Tuning a helical minibinder against a bacterial response regulator

The target is a response regulator from Alphaproteobacteria, possibly a single domain of the full protein: MNILHLRNRRILVVEDDYLIAEDLRHDLEQAGAIVVGPVPSVDKALRLLDANPAIDAAVLDVNLNGERSFPVAERLEAKAIPFLFATGYDLEDIQAQWRHVPVVTKPLQIALVARLLEQGRPA

The starting binder is a 64-residue miniprotein: SIRERYDRIMDYIRDNIPDEYLYELLPYMNKPAEDMTPEEFNEFRYRVYAAIKRMKREEREAAQ

Predicted structure:
């Protein structure tokens, strides 16, 4: 079963709303993940990425209270860390350079998230 | 538990979400948490998250 596909995976969560962030943490932890964060902003996410060399994957909201998370996506690509966007609605908010990144809705479907993060790993 | 998570979400809604964003949530708000299937709880959470993000987006756009 893929319910534990995230076991011991260190997953950065970037989400600006406290309720949503804590629900994401809970869902990921139930799947065995170690949640890094959650953090509510680009700046805090970049600080965690620079301080934590053992981050295995990331789940990013596209819109962090009006700030786009794309600078975090750039840093994750530079570090070859797989990631996905977790949004509710609007693909119009995603610039063309990021449209190859998987997008999922919240609350997370953990089996889908695990599969998408594995597909995004460098070979 | 679903009960604990549902109660926390209901407290958040009462304190933070204006009534105009709650219309879609009404079917879920009068249902006992113990009667809610995991699928219904996920749909409820999806709609709550959508209301939160829509509210925040509209507040930002109004401030421009």
């Amino acid at each position: 079963m893929n319910i534990l596909h995230l076991r011991n995976r260190r997953i950065l969560v970037v989400e600006d709303d406290y309720l949503i962030a804590e629900d994401l943490r809970h869902d990921l932890e139930q799947a065995g993940a170690i949640v890094v964060g959650p953090v509510p902003s680009v700046d805090k996410a970049l600080r965690l990425l620079d301080a934590n060399p053992a981050i295995d994957a990331a789940v990013l909201d596209v819109n962090l209270n009006g700030e786009r998370s794309f600078p975090v996506a750039e840093r994750l690509e530079a570090k070859a860390i797989p990631f996905l966007f977790a949004t509710g609605y609007d693909l119009e908010d995603i610039q063309a350079q990021w449209r190859h990144v998987p997008v999922v809705t919240k609350p997370l479907q953990i089996a889908l998230v695990a599969r998408l993060l594995e597909q995004g790993r460098p070979a | 538990s679903i009960r604990e998570r549902y109660d926390r979400i209901m407290d958040y809604i009462r304190d933070n979400i204006p009534d105009e964003y709650l219309y879609e949530l009404l079917p879920y708000m009068n249902k006992p948490a113990e009667d809610m299937t995991p699928e219904e709880f996920n749909e409820f959470r999806y709609r709550v998250y959508a209301a939160i993000k829509r509210m925040k987006r509209e507040e930002r756009e109004a401030a421009q």

The site on the target combines a helical stretch, running from Y18 to D27, with nearby loops that include E15 to D17, D61 to G66, G88 to D90 and K106 to Q109. The binder faces it with its first and third helices. All the structures and binding outcomes here come from computer prediction, not from experiment. Each variant is built on the best design so far, called the reference, and compared with it. Mutations always refer to the binder.

If you tried K53N, what would you expect for binding? The prediction is a decline. On the binder's third helix, K53 forms salt bridges with the target's E15, D16 and D61, despite lying near the target's positive K106. Asparagine is shorter and neutral, and only grazes the target's G88 and Y89. The binder's R60 also slips off the target's N65. Leaving that acidic cluster without a positive partner is the likely cost.

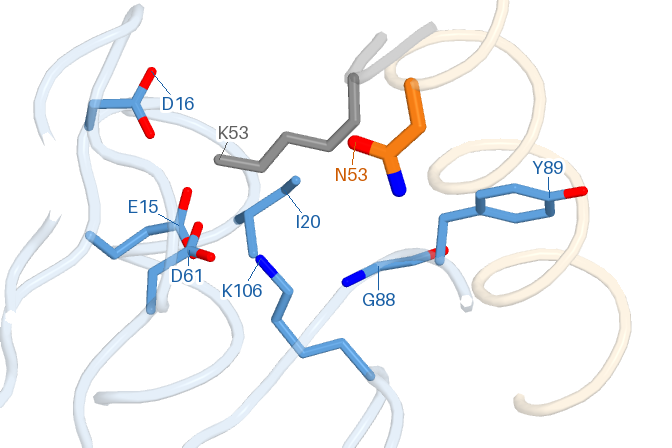
K53N near the target's E15, D16, D61, G88 and Y89, with the old side chain in gray, the new one in orange and target residues in blue. Each close-up shows one of several predicted models, with close polar atoms joined by dashes; the discussion ignores those that don't recur across predictions.

Up, down or flat: where does binding go after R8N? It is predicted to stay about flat. R8, on the first helix, only brushes the target's Y18, and asparagine makes no lasting contact. There seems to be little to lose here, and the starting design remains the reference.

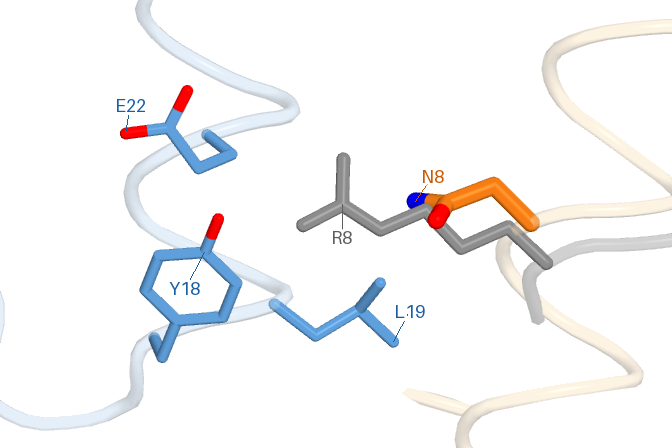
R8N, shown with the target's Y18, L19 and E22.

Is binding gained or reduced with I9F? Gained, according to the model. I9 sits on the first helix against the target's L19. Phenylalanine keeps that contact and also reaches the target's D23, so the larger ring plausibly covers more of the target helix. I9F joins the reference.

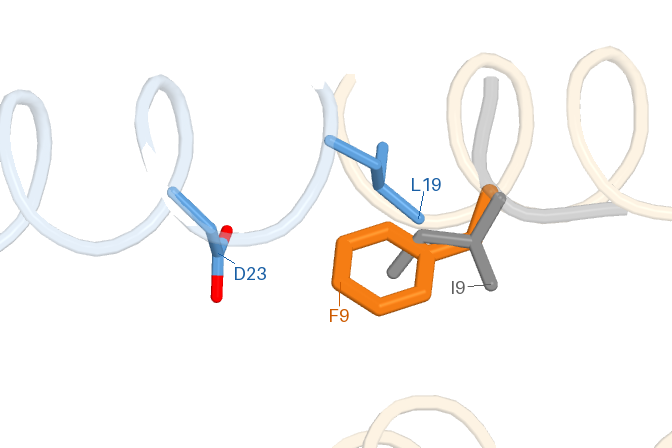
I9F beside the target's L19 and D23.

Where does R5G/F9M stand relative to the reference? Far behind in predicted binding. R5, on the first helix, pairs with the target's D23 and D27 and rests against H26, and glycine does none of this. Methionine at position 9 touches the target's L19 but no longer D23. The binder's R8 picks up a salt bridge to D23, evidently without making up the difference. Both mutations give up contacts, so the blame cannot be divided.

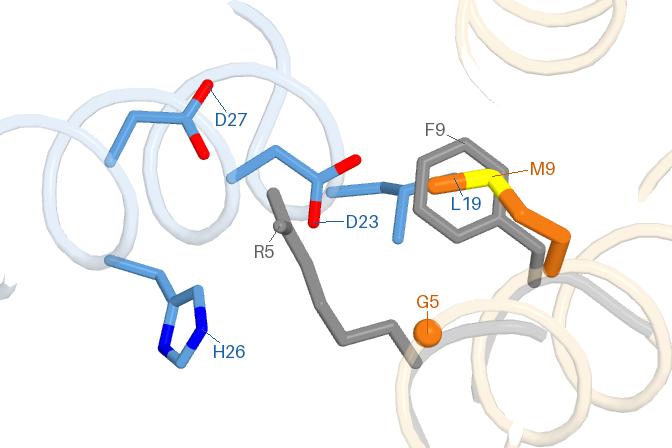
R5G/F9M with the target's L19, D23, H26 and D27.

What would you anticipate from N42F/R45H? A steep decline in predicted binding, with no convincing placement of the binder. Both positions lie on the third helix. In the reference, N42 just skims the target's P107, while R45 lies against P107 and forms salt bridges with D23 and D27. Histidine is shorter and mostly uncharged, so losing those bridges is a reasonable suspect, though this variant does not separate the mutations.

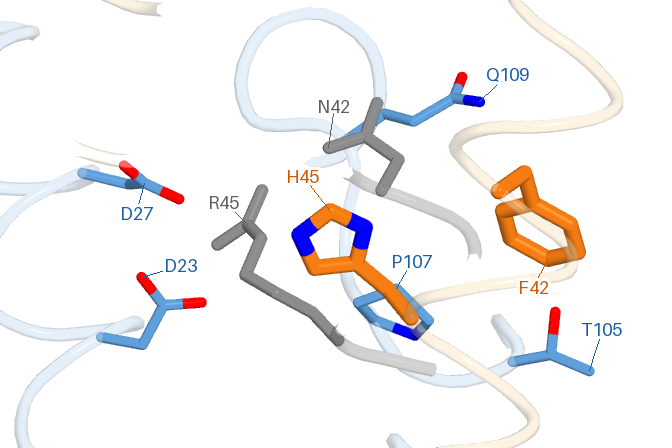
N42F/R45H near the target's D23, D27, P107 and Q109.

Does R5K send binding up, down or nowhere? Down, in the prediction. Lysine keeps the salt bridges to the target's D23 and D27 and the contact with H26, to which it also hydrogen bonds. Elsewhere, the binder's R54 comes to rest on the target's Y89. The contacts do not explain the drop, although arginine's broad, flat tip may fit this spot better.

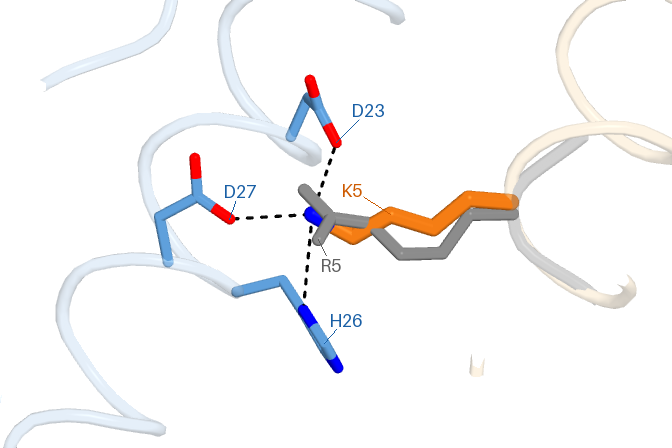
R5K facing the target's D23, H26 and D27.

Is binding gained or reduced with I52L? The model has it reduced. I52, on the third helix, sits against the target's D17 and I20. Leucine keeps D17 but trades I20 for L19. The binder's K56 gains a hydrogen bond to the backbone of the target's D16, while the binder's Y12 loses its own to D17. Since the two side chains are equally large and similarly greasy, shape probably makes the difference.

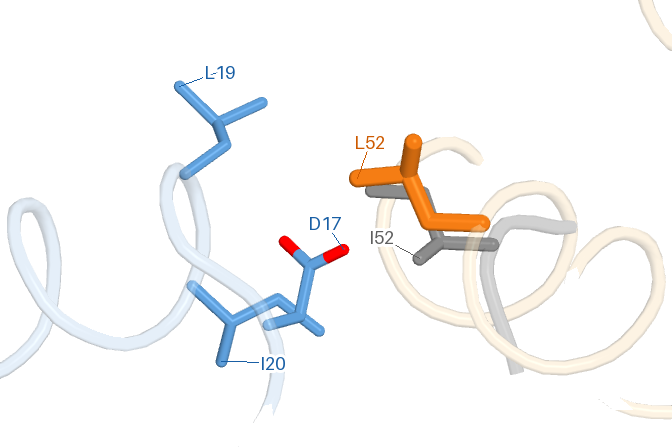
I52L among the target's D17, L19 and I20.

Where does E24I/K53I land against the reference? Far behind, as modelled. Position 24, on the second helix, has no regular contact with the target before or after. Isoleucine at 53 leans on the target's G88 and abandons the salt bridges to E15, D16 and D61. Other contacts shift too: the binder's Y46 moves from the target's Y89 to P107, R45 leaves P107, and R60 loses a hydrogen bond to N65. The result echoes K53N, though E24I may contribute.

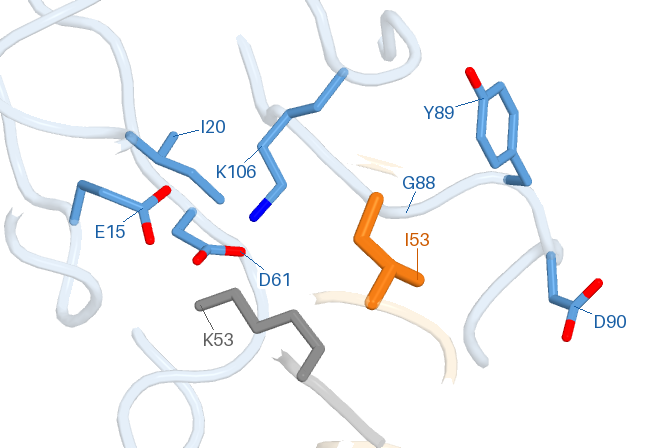
The K53I mutation with the target's E15, D61, G88, Y89 and K106.

If you tried I52E/A62L, what would you expect? A large predicted decline, and the model cannot settle on a bound arrangement. A62, near the end of the third helix, has no persistent target contact in the reference. Glutamate at 52 replaces a hydrophobic neighbor of the target's I20 and would bring negative charge close to D17. That makes it the likelier culprit, but the pair alone cannot prove it.

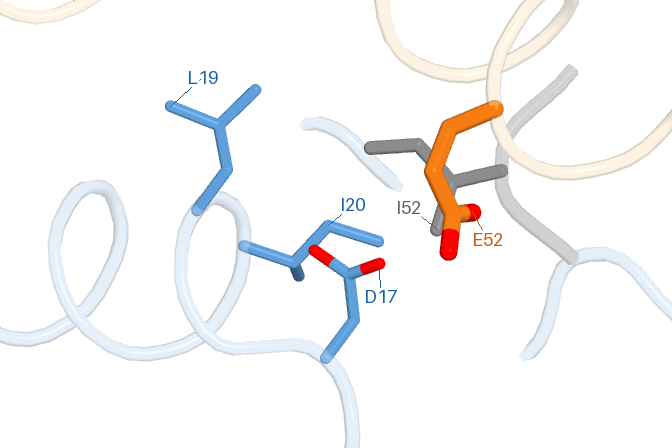
The I52E mutation near the target's D17, L19 and I20.

Up, down or flat after Y12I/Y49P? Predicted binding goes sharply down, and no reliable complex emerges. In the reference, Y12 on the first helix hydrogen bonds to the target's D17 and lies against D17 and L19. Y49, on the third, touches the target's I20, D23, K106 and P107 and hydrogen bonds to D23. Both rings disappear at once, and proline tends to disrupt a helix, so either mutation could be responsible.

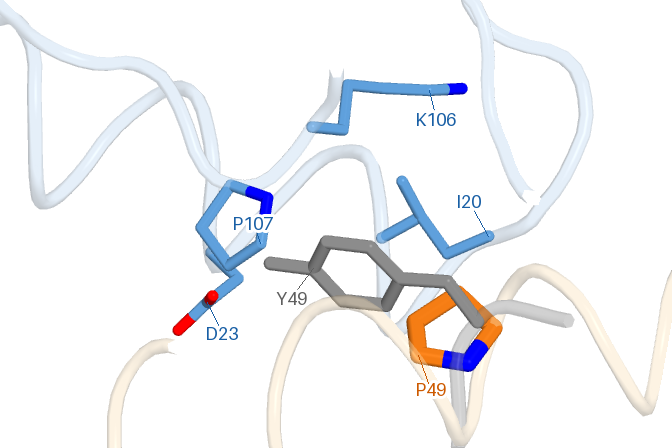
Y49P, with the variant laid onto the earlier design's pose, beside the target's I20, D23, K106 and P107.

Is binding gained or reduced with K56E? Reduced, by the model's estimate. K56, on the third helix, forms salt bridges with the target's D16 and D17. Glutamate puts a negative charge beside those same aspartates, presumably turning attraction into repulsion.

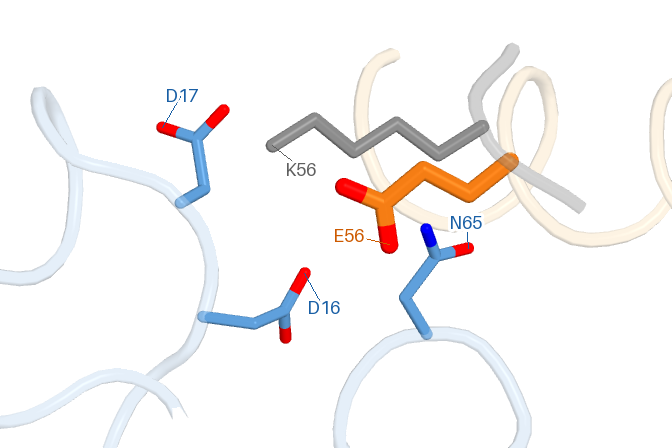
K56E next to the target's D16, D17 and N65.

How does K53R compare with the reference? It falls behind in predicted binding. Arginine keeps the salt bridge to the target's D61 and remains near K106, but loses E15 and D16. Positive charge alone is apparently not enough. Lysine's compact tip may be better able to engage the whole acidic cluster.

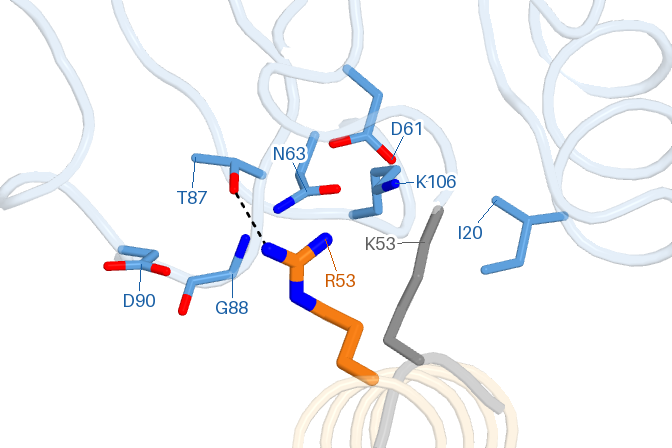
K53R with the target's I20, D61, N63, D90 and K106.

What would you anticipate for Y12M/R60K? A large decline is predicted. Methionine at 12 keeps the target's L19 but loses D17, hydrogen bond included. Late in the third helix, R60 rests on the target's N65 and G66 and hydrogen bonds to N65 and its backbone, whereas lysine retains only hydrogen bonding to N65. The binder's N16 and N42 gain contacts with the target's L19 and P107, respectively, but F9 loses L19 and K56 loses its bridge to D16. Neither mutation can be singled out.

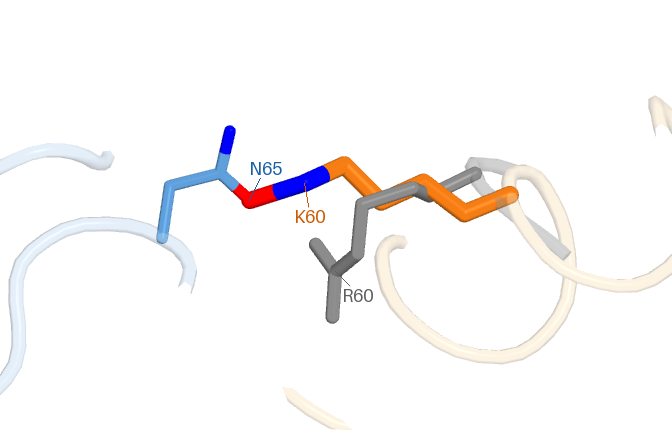
R60K beside the target's N65, with the old binder laid onto the new pose.

Does Y12W move binding up, down or not at all? Far down, in the model. Tryptophan still touches the target's L19 but, like methionine, loses D17. As a lone mutation, it suggests that an aromatic ring is not sufficient here. Tyrosine's shape and its hydroxyl, placed to meet D17, seem to matter.

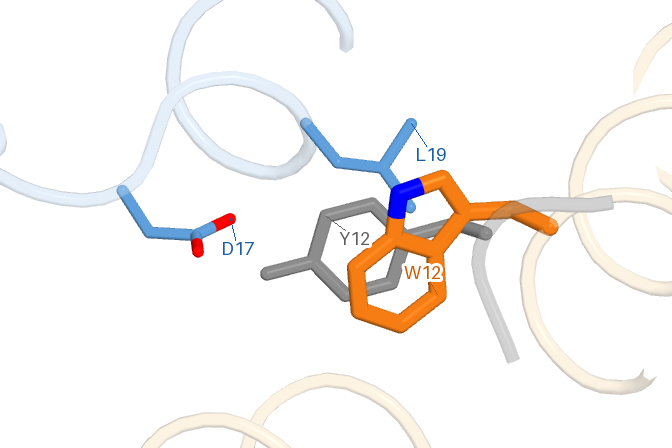
Y12W with the target's D17 and L19.

Is binding gained or reduced with R8F/R45M? It is predicted to be greatly reduced, with no dependable position for the binder. R8 only grazes the target's L19 in the reference, and it tolerated asparagine earlier. Methionine at 45 cannot form arginine's salt bridges to the target's D23 and D27. Both variants that replace R45 fare very poorly, which points to that arginine, although each carries another mutation.

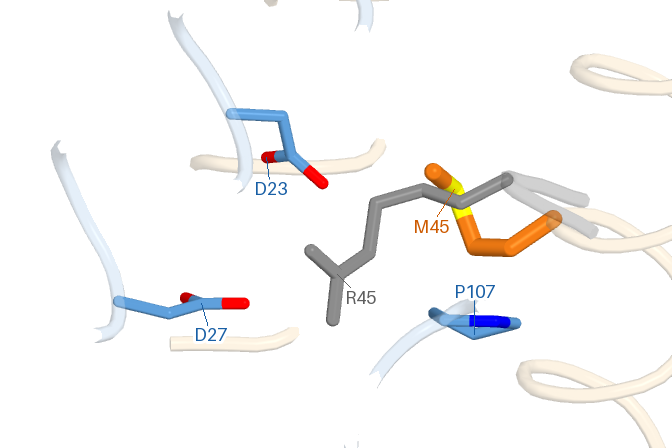
The R45M mutation near the target's D23, D27 and P107.

Where does I52E on its own stand against the reference? Far behind in the prediction, again without a credible bound structure. This shows that A62L is not needed for the earlier collapse. A carboxylate probably fits badly between the target's hydrophobic I20 and acidic D17, where isoleucine sat.

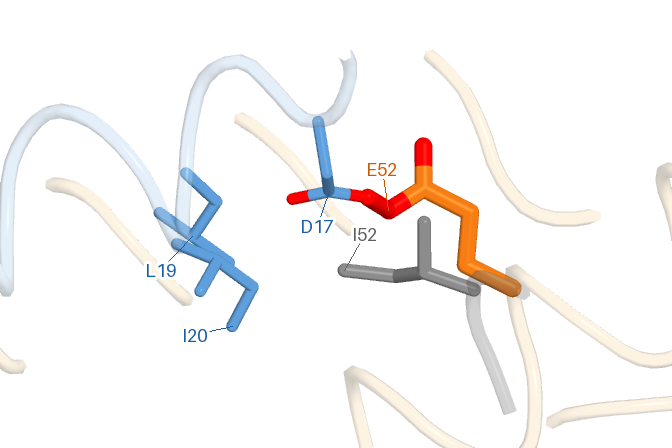
I52E with the target's D17, L19 and I20.

If you tried V48K, what would you expect? A severe predicted decline, with the binder's placement left uncertain. V48, on the third helix, makes only glancing contact with the target's L19, so lost contact hardly explains it. A long, charged side chain may crowd the hydrophobic contacts around L19 or disturb the binder's own packing.

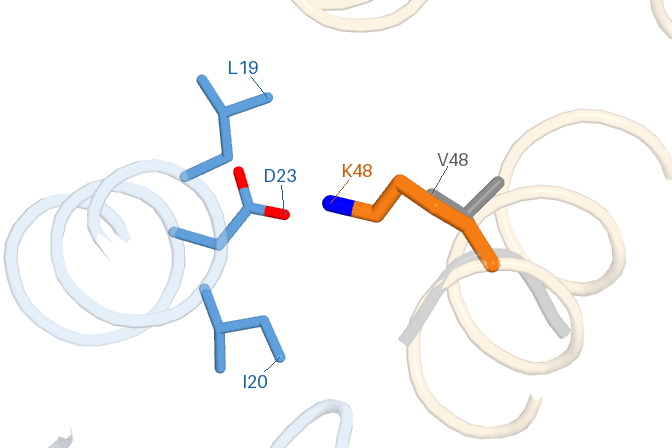
V48K near the target's L19, I20 and D23.

Up, down or flat with Y6K? Predicted binding goes up. Neither tyrosine nor lysine at this first-helix position stays in contact with the target, so the contacts offer no explanation. Extra positive charge might suit an acidic site from a distance, but that is a guess. Y6K joins I9F in the reference.

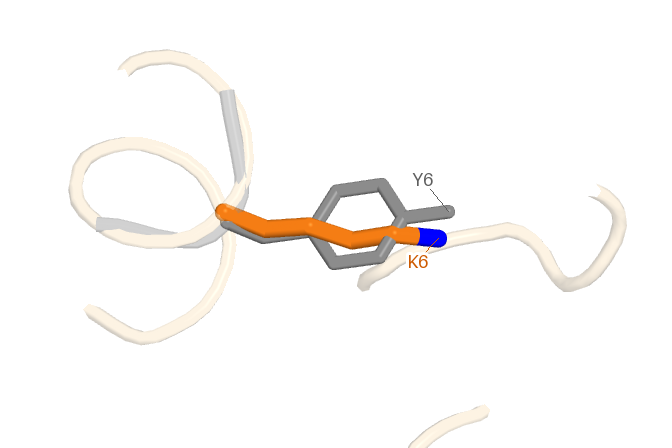
Y6K, with no target residue close enough to be drawn.

Is binding gained or reduced with N42F/Y49F? Gained, the model predicts, and both mutations are kept. Where N42 skimmed the target's P107, phenylalanine settles against P107 and Q109. F49 gives up tyrosine's hydrogen bond to the target's D23 but still touches I20, D23, K106 and P107, and adds L19. The binder's K53 gains contact with the target's I20, while R60 loses its hydrogen bonds to N65. Broader hydrophobic packing may outweigh those losses, though neither mutation can claim the credit alone. That F42 is accommodated here also strengthens the case against R45H in the earlier pair.

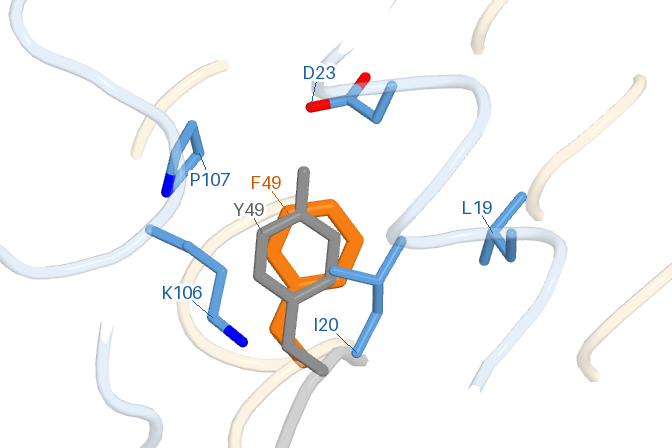
The Y49F mutation among the target's L19, I20, D23, K106 and P107.

The best design carries Y6K/I9F/N42F/Y49F. Its predicted binding is far better than the starting design's, and its interface is modelled with confidence. Its sequence is: SIRERKDRFMDYIRDNIPDEYLYELLPYMNKPAEDMTPEEFFEFRYRVFAAIKRMKREEREAAQ

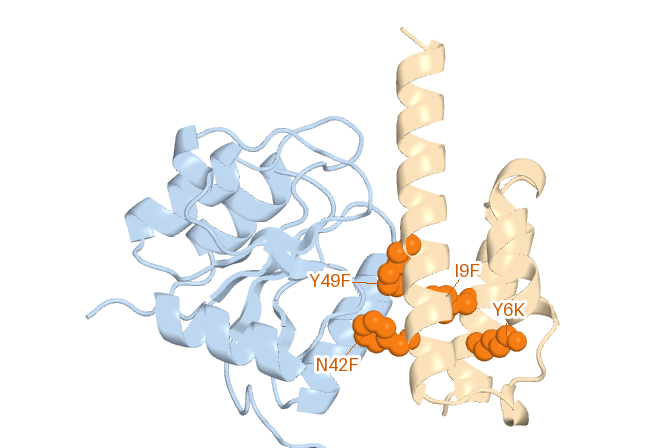
The whole final complex, with the target in pale blue, the binder in pale orange and the side chains that differ from the start as orange spheres.

What does this target want from a binder? The predictions favor a hydrophobic center flanked by positive charges. In the center, the binder's F9, F49 and I52 cover the target's L19 and I20, while F42 and F49 rest on P107, though those two were only tested together. Position 52 prefers isoleucine even to leucine, and position 12 prefers tyrosine, which touches the target's L19 while hydrogen bonding to D17. The binder's Y46 and A50 against the target's Y89, and R57 paired with D90, complete the modelled interface but were never varied.

On the flanks, the predictions favor arginine at 5 and probably 45, facing the target's D23 and D27, and lysine at 53 and 56, facing the acidic group of E15, D16, D17 and D61. Lysine at 6 is also favored, for unclear reasons. They argue against swapping arginine and lysine at 5 or 53, removing or reversing the charges that meet the target's acids, replacing Y12, and putting glutamate at 52 or lysine at 48, beside the hydrophobic center.